# A nanobody against a Mu-like prophage FluMu N-terminal domain

The surface covered by this nanobody (VHH) consisted of the target's N-terminal strand, several other strands bearing hydrophobic side chains, and adjoining loops. The target was a Mu-like prophage FluMu N-terminal domain-containing protein from Thalassospira. All structures and binding outcomes described here were computed, and none was measured in the laboratory.

Target sequence: MKSQMIIAGLIRRSGTSKKTGNQYDFWTATVLNKPIIQGVTAAAHGFDASEMSCDPAVAMTLRDSKFPVTCDAQLRLDRDNKAIIEVATPTTQKAVAA

Starting nanobody: QVQLQESGGGLVEAGGSLRLSCLGSGLTLSNYLMGWFRQAPGKEREFVASIDWYTGSTNYADSVKGRFTISRDNAKNTVYLQMSSLKPEDTAVYYCAGFRFNGFNVWGQGTQVTVSS

Residues are numbered sequentially along each chain, without an antibody numbering scheme. Every substitution was made in the binder, on the best design so far.

## The tips of CDR2 and CDR3

The first variant changed tyrosine 54 to asparagine in CDR2, where the ring had rested on the target's Ile6. Its predicted affinity was higher than that of the starting design, and it was carried forward.

Asn54 only grazed the target's Gln4, but binder Asp52 gained a hydrogen bond to target Ser3, and binder Phe99 and Phe101 added packing. Binder Arg100 lost its salt bridge to target Asp48. Removing the ring may have let the nanobody settle closer to the first strand.

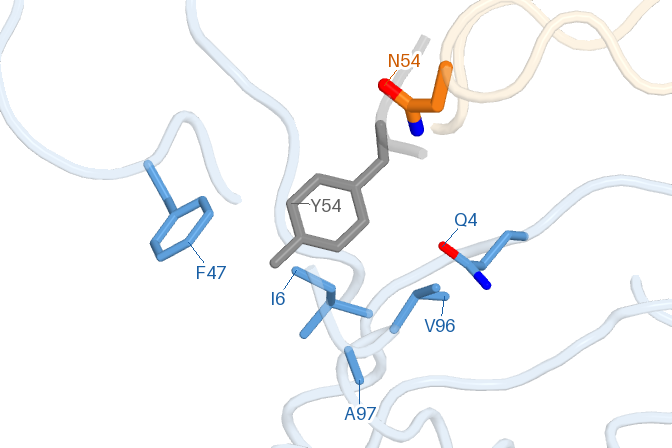
Tyrosine 54 to asparagine, with the old side chain in gray, the new one in orange and target residues, including Gln4 and Ile6, in blue. The close-ups each come from a single predicted structure, whose polar contacts are dashed; some don't hold up in repeat predictions, and the text doesn't count them.

Next, phenylalanine 101 to tyrosine was paired with asparagine 102 to aspartate in CDR3. Phe101 had lain against the target's Ser3, Met5, Val31, Met52 and Leu75, while Asn102 had brushed Ser50 and Glu51. With this pair, the target was expected to be held more weakly.

No reliable binding arrangement emerged. A hydroxyl in mostly hydrophobic surroundings could have been costly, although this variant could not separate the two changes.

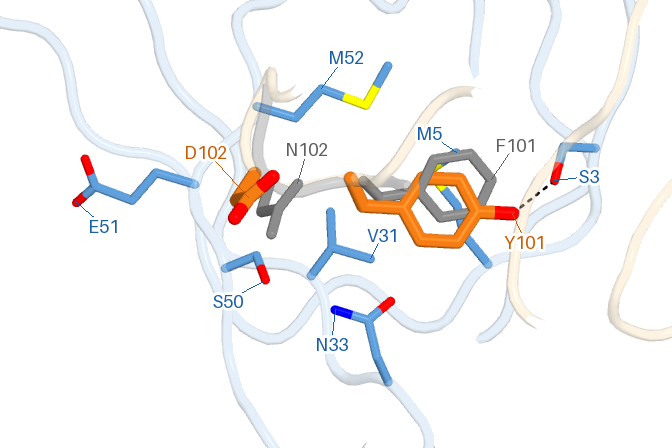
Phenylalanine 101 to tyrosine and asparagine 102 to aspartate, with target Met5, Val31, Ser50, Glu51 and Met52.

Another variant reverted asparagine 54 to tyrosine and changed arginine 100 to asparagine. Asn54 had scarcely met the target, whereas Arg100 had packed against its Asn33 and Ile36 and hydrogen-bonded to the Lys34 backbone. Together, the substitutions weakened predicted binding.

The complex could not be modelled with confidence. Tyr54 had already fared less well than asparagine, and Asn100 may have been too short to cover Ile36.

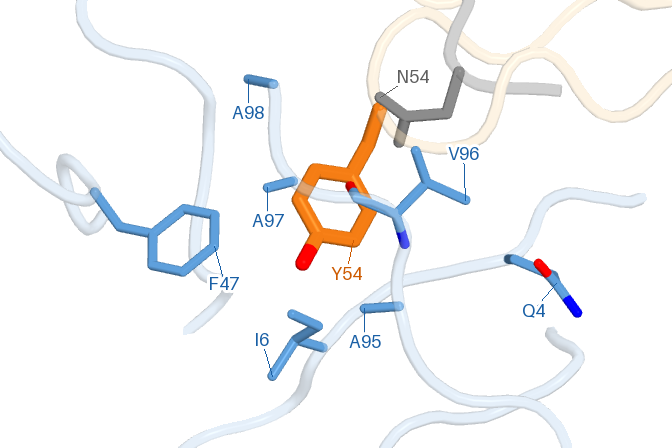
Asparagine 54 to tyrosine, with target Gln4, Ile6 and Phe47.

Arginine 100 to tyrosine was then combined with phenylalanine 101 to proline. These positions had covered the target's Asn33–Ile36 stretch and the patch around Met5 and Val31, respectively. The pair seemed to help modelled binding greatly, and both substitutions were kept.

Tyr100 preserved the arginine's packing and its hydrogen bond to the target's Lys34 backbone. Pro101 covered less than phenylalanine had, touching target Val31 and Asn33. Proline restricts the backbone and may have steadied CDR3, while tyrosine offered a less flexible packing surface than arginine. Neither could be credited alone.

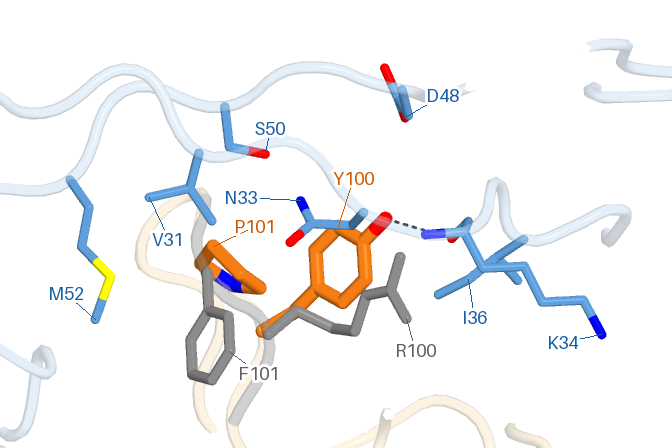
Arginine 100 to tyrosine and phenylalanine 101 to proline, with target Val31, Asn33, Lys34, Ile36 and Met52.

## Around the target's first strand

Aspartate 52 to leucine was tested with threonine 55 to serine. Asp52 had hydrogen-bonded to the target's Ser3 and the Gln4 backbone, and Thr55 had leaned on Gln4. In the prediction, this variant fell far short of the best design so far.

Its placement on the target was uncertain. Leucine cannot make aspartate's side-chain hydrogen bonds and may have crowded the strand, though the loss of threonine's methyl group could also have mattered.

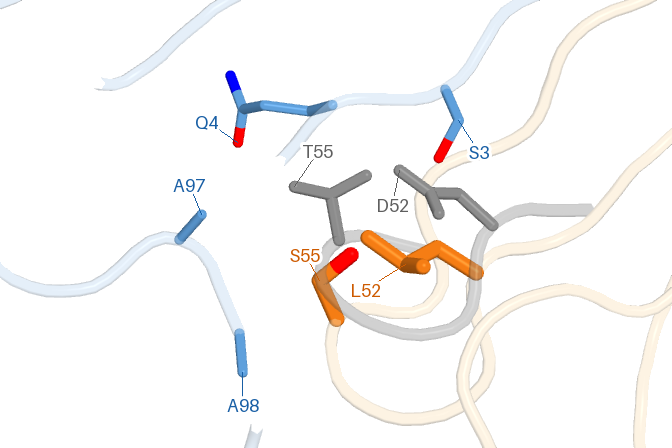
Aspartate 52 to leucine and threonine 55 to serine, with target Ser3 and Gln4.

The next variant changed asparagine 31 to methionine in CDR1 and phenylalanine 99 to methionine in CDR3. Asn31 had touched the target's Ile36, and Phe99 its Met1 and Leu77. Computed affinity was lower than that of the best design so far.

Met31 found no lasting contact, and Met99 lay against target Leu75 and Ala83. The nanobody shifted, making some new contacts but losing those from its Gly26 to target Gln38, Tyr32 to Ile36, and Asp52 to Ser3. The flexible methionines perhaps fixed its position less well.

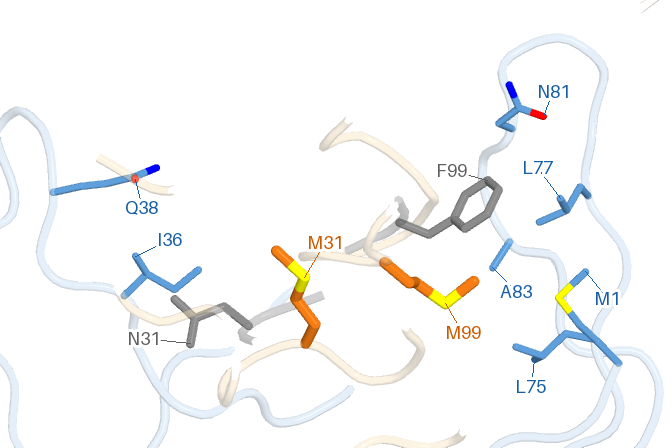
Asparagine 31 to methionine and phenylalanine 99 to methionine, with target Met1, Ile36, Leu75, Leu77 and Ala83.

Serine 50 to glycine and aspartate 52 to glycine came next, both in CDR2. Ser50 had packed against the target's Met1, and Asp52 had bonded to Ser3 and Gln4. With these substitutions, the target was expected to be held more tightly, so both were adopted.

Gly50 made no consistent contact, and Gly52 only skimmed target Ser3. The contacts therefore did not explain the gain. The glycines may have given the target's strand more room or allowed CDR2 a different backbone shape.

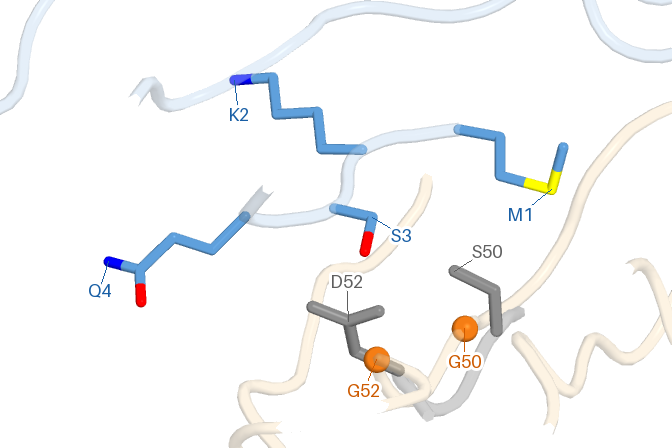
Serine 50 to glycine and aspartate 52 to glycine, with target Met1, Lys2, Ser3 and Gln4.

In CDR1, leucine 33 to tyrosine replaced a side chain that had sat against the target's Met1 and Ser3. The substitution strengthened predicted binding and joined the best design so far.

Tyr33 kept those contacts and also reached target Leu75, while framework Phe37 of the binder regained contact with Met1. The longer aromatic side chain probably filled the space between the first strand and the hydrophobic surface beside it.

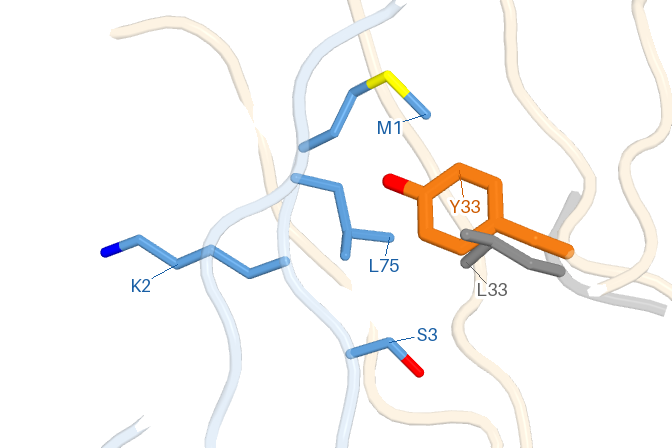
Leucine 33 to tyrosine, with target Met1, Lys2, Ser3 and Leu75.

Tyrosine 33 to isoleucine was then tried with tyrosine 100 to phenylalanine. Tyr33 had spanned the target's Met1, Ser3 and Leu75, and Tyr100 had engaged Asn33, Ile36 and the Lys34 backbone. This combination seemed to hurt modelled binding badly.

Ile33 reached only target Ser3. Phe100 lay on target Val31 and Asn33, without the Ile36 contact or the hydrogen bond. Binder Trp53 also lost its hold on target Ser3 and Met52. Lost reach at position 33 and the displaced ring at 100 could both have contributed.

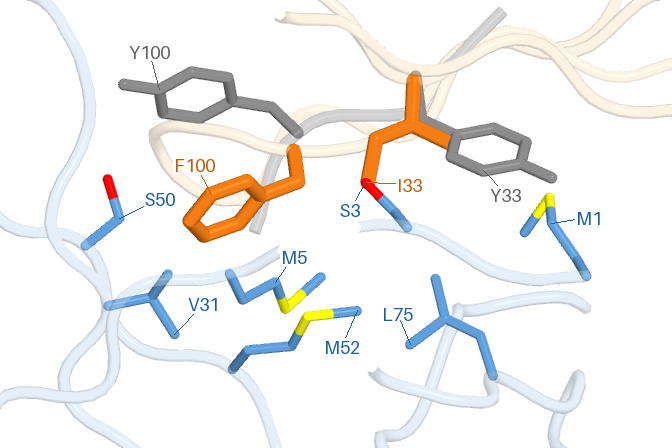
Tyrosine 33 to isoleucine and tyrosine 100 to phenylalanine, with target Met1, Ser3, Val31, Met52 and Leu75.

## Positions facing Glu51 and the N-terminus

Asparagine 102 to tyrosine altered the CDR3 residue that had lightly touched the target's Ser50 and Glu51. The variant was predicted to perform far worse than the best design so far.

No dependable complex was obtained. A large ring may not have fitted there, or may have disturbed the loop conformation next to the binder's Pro101.

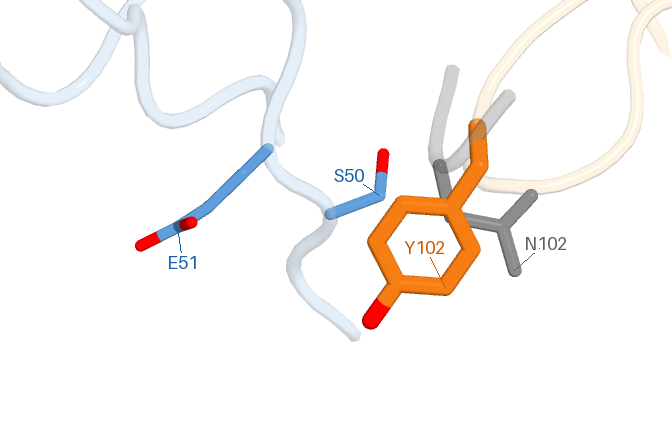
Asparagine 102 to tyrosine, with target Ser50 and Glu51.

Glycine 52 to serine added a small side chain where the binder had just skimmed the target's Lys2 and Ser3. Predicted affinity was far lower.

The model could not settle on a bound position. Aspartate had been accommodated here earlier, so the position did not always exclude side chains. With Gly50 and Tyr33 now present, however, the interface may have come to depend on glycine's small size or backbone freedom.

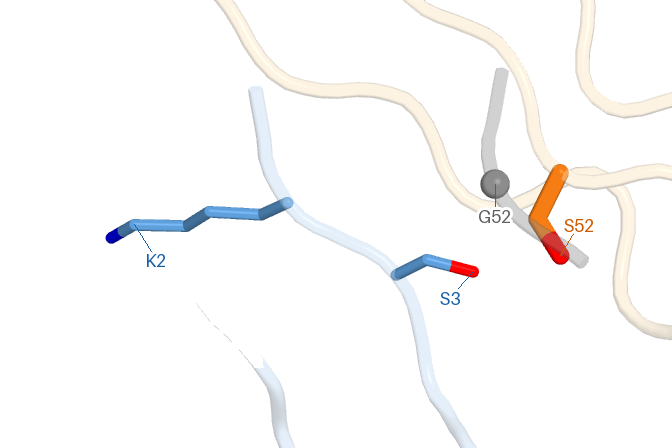
Glycine 52 to serine, with target Lys2 and Ser3.

Asparagine 31 to phenylalanine, at the contact with the target's Ile36, was next combined with glycine 52 to serine, beside its Lys2 and Ser3. This variant was expected to hold the target far more weakly.

The binding geometry was again unresolved. Ser52 alone had produced a large predicted loss, so little could be learned about Phe31 except that it offered no rescue.

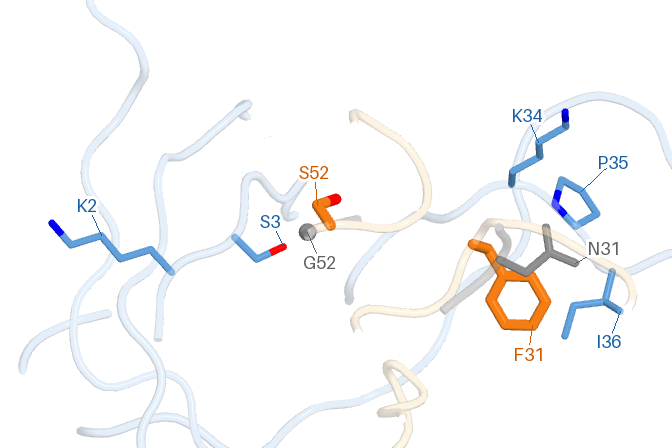
Asparagine 31 to phenylalanine and glycine 52 to serine, with target Lys2, Ser3, Lys34, Pro35 and Ile36.

Glycine 52 to threonine and asparagine 102 to tyrosine changed the light contacts with the target's Lys2–Ser3 and Ser50–Glu51 segments together. They sharply weakened computed binding.

No trustworthy arrangement was found. Tyr102 could have accounted for this by itself, so crowding by the branched Thr52 remained only a possibility.

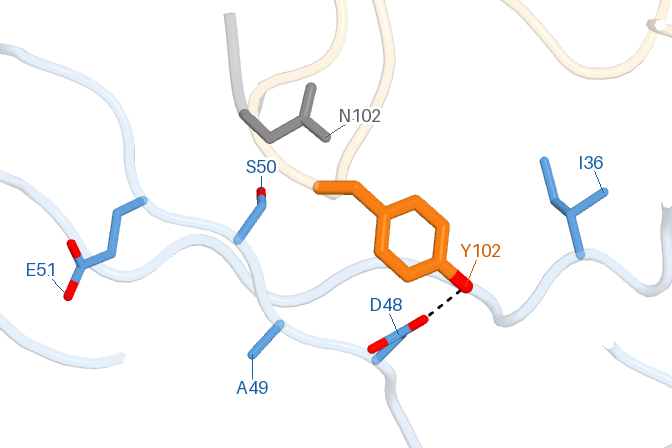
Asparagine 102 to tyrosine, with target Asp48, Ala49, Ser50 and Glu51.

Asparagine 59 to serine shortened a CDR2 residue that had packed against the target's Lys2 and hydrogen-bonded to its backbone. It seemed to make little difference to predicted binding and was not kept.

Ser59 made the same contacts, suggesting that either small polar side chain could serve. Elsewhere, binder Gly26 lost its hydrogen bond to target Gln38, and binder Phe99 its contact with Met1, at no evident cost.

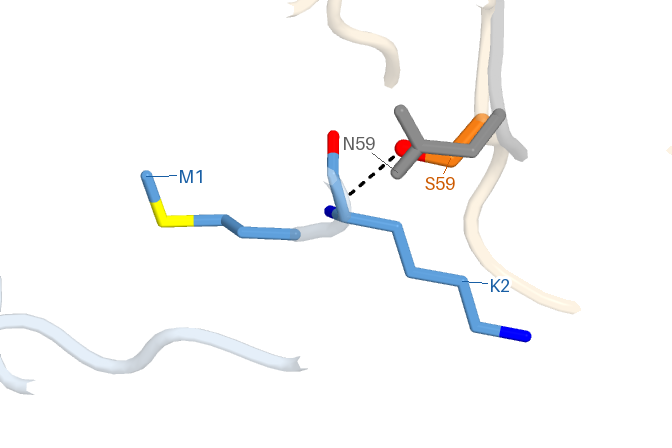
Asparagine 59 to serine, with target Met1 and Lys2.

Asparagine 102 to aspartate was also tested alone, at the slight contact with the target's Ser50 and Glu51. In the model, it performed about like the best design so far, which retained asparagine.

Asp102 touched the same residues just as lightly, and binder Tyr33 gained a hydrogen bond to the target's Lys2 backbone. Size apparently mattered more than charge here. This also pointed to Tyr101 as the trouble in the earlier pairing with Asp102, although the surrounding sequence had since changed.

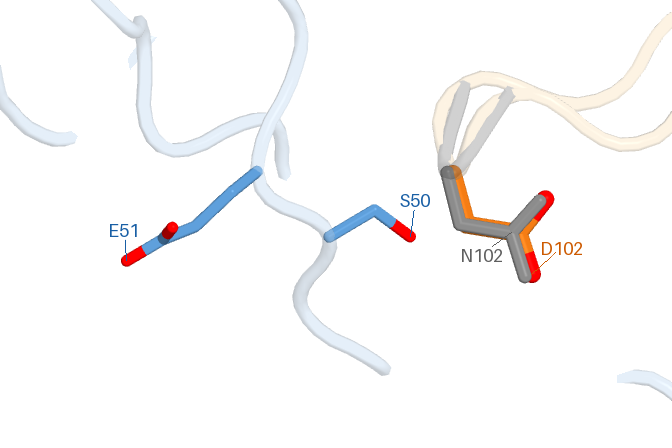
Asparagine 102 to aspartate, with target Ser50 and Glu51.

Tyrosine 33 to arginine replaced the ring lying against the target's Met1, Ser3 and Leu75. Computed affinity was far below that of the best design so far.

The nanobody could not be placed with any certainty. Arginine had the length, but probably brought an uncompensated charge into a largely nonpolar site that had accepted leucine and tyrosine.

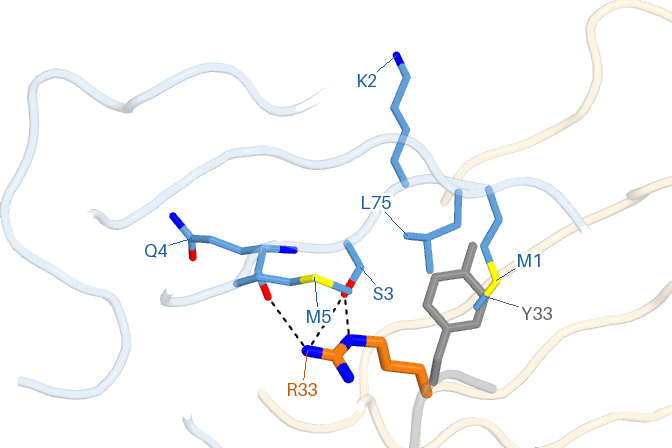
Tyrosine 33 to arginine, with target Met1, Ser3, Met5 and Leu75.

## The whole interface

The best design overall was the variant that introduced Tyr33, which also carried Gly50, Gly52, Asn54, Tyr100 and Pro101. It was predicted to bind far better than the starting nanobody, with a confidently modelled interface.

Final nanobody: QVQLQESGGGLVEAGGSLRLSCLGSGLTLSNYYMGWFRQAPGKEREFVAGIGWNTGSTNYADSVKGRFTISRDNAKNTVYLQMSSLKPEDTAVYYCAGFYPNGFNVWGQGTQVTVSS

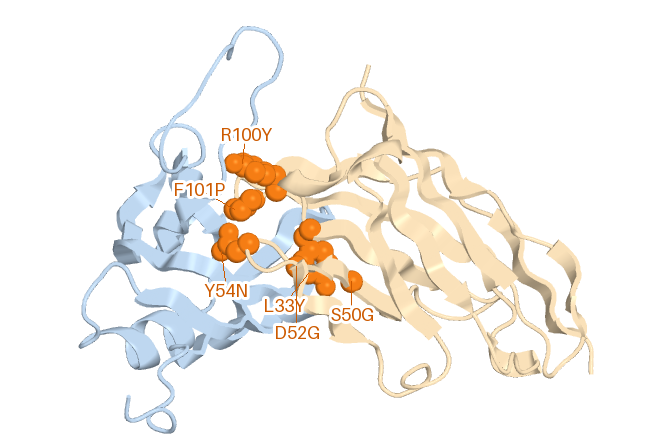
The final complex, with the target in pale blue, the binder in pale orange and side chains that differ from the start as orange spheres.

The predictions favored aromatic cover over the target's hydrophobic strands. Binder Tyr33 reached Met1 and Leu75, Trp53 lay on Met5, Met52 and Leu75, and Phe37, Phe47, Phe99 and Trp107 gathered around Met1 and Leu77. In CDR3, they favored Tyr100, which packed on the target's Ile36 and bonded to its Lys34 backbone, together with Pro101 against its Val31. Along the first strand, they favored a trimmed CDR2, with glycines at 50 and 52, asparagine over tyrosine at 54, and a small polar residue at 59 bonding to the target's Lys2 backbone.

In this design, the predictions argued against arginine at binder position 33, even a small side chain at 52, and a bulky ring at 102, where asparagine or aspartate sufficed. Positions 52 and 102 hardly touched the target, yet enlarging either brought a large predicted loss, so a light contact was no sign of spare room.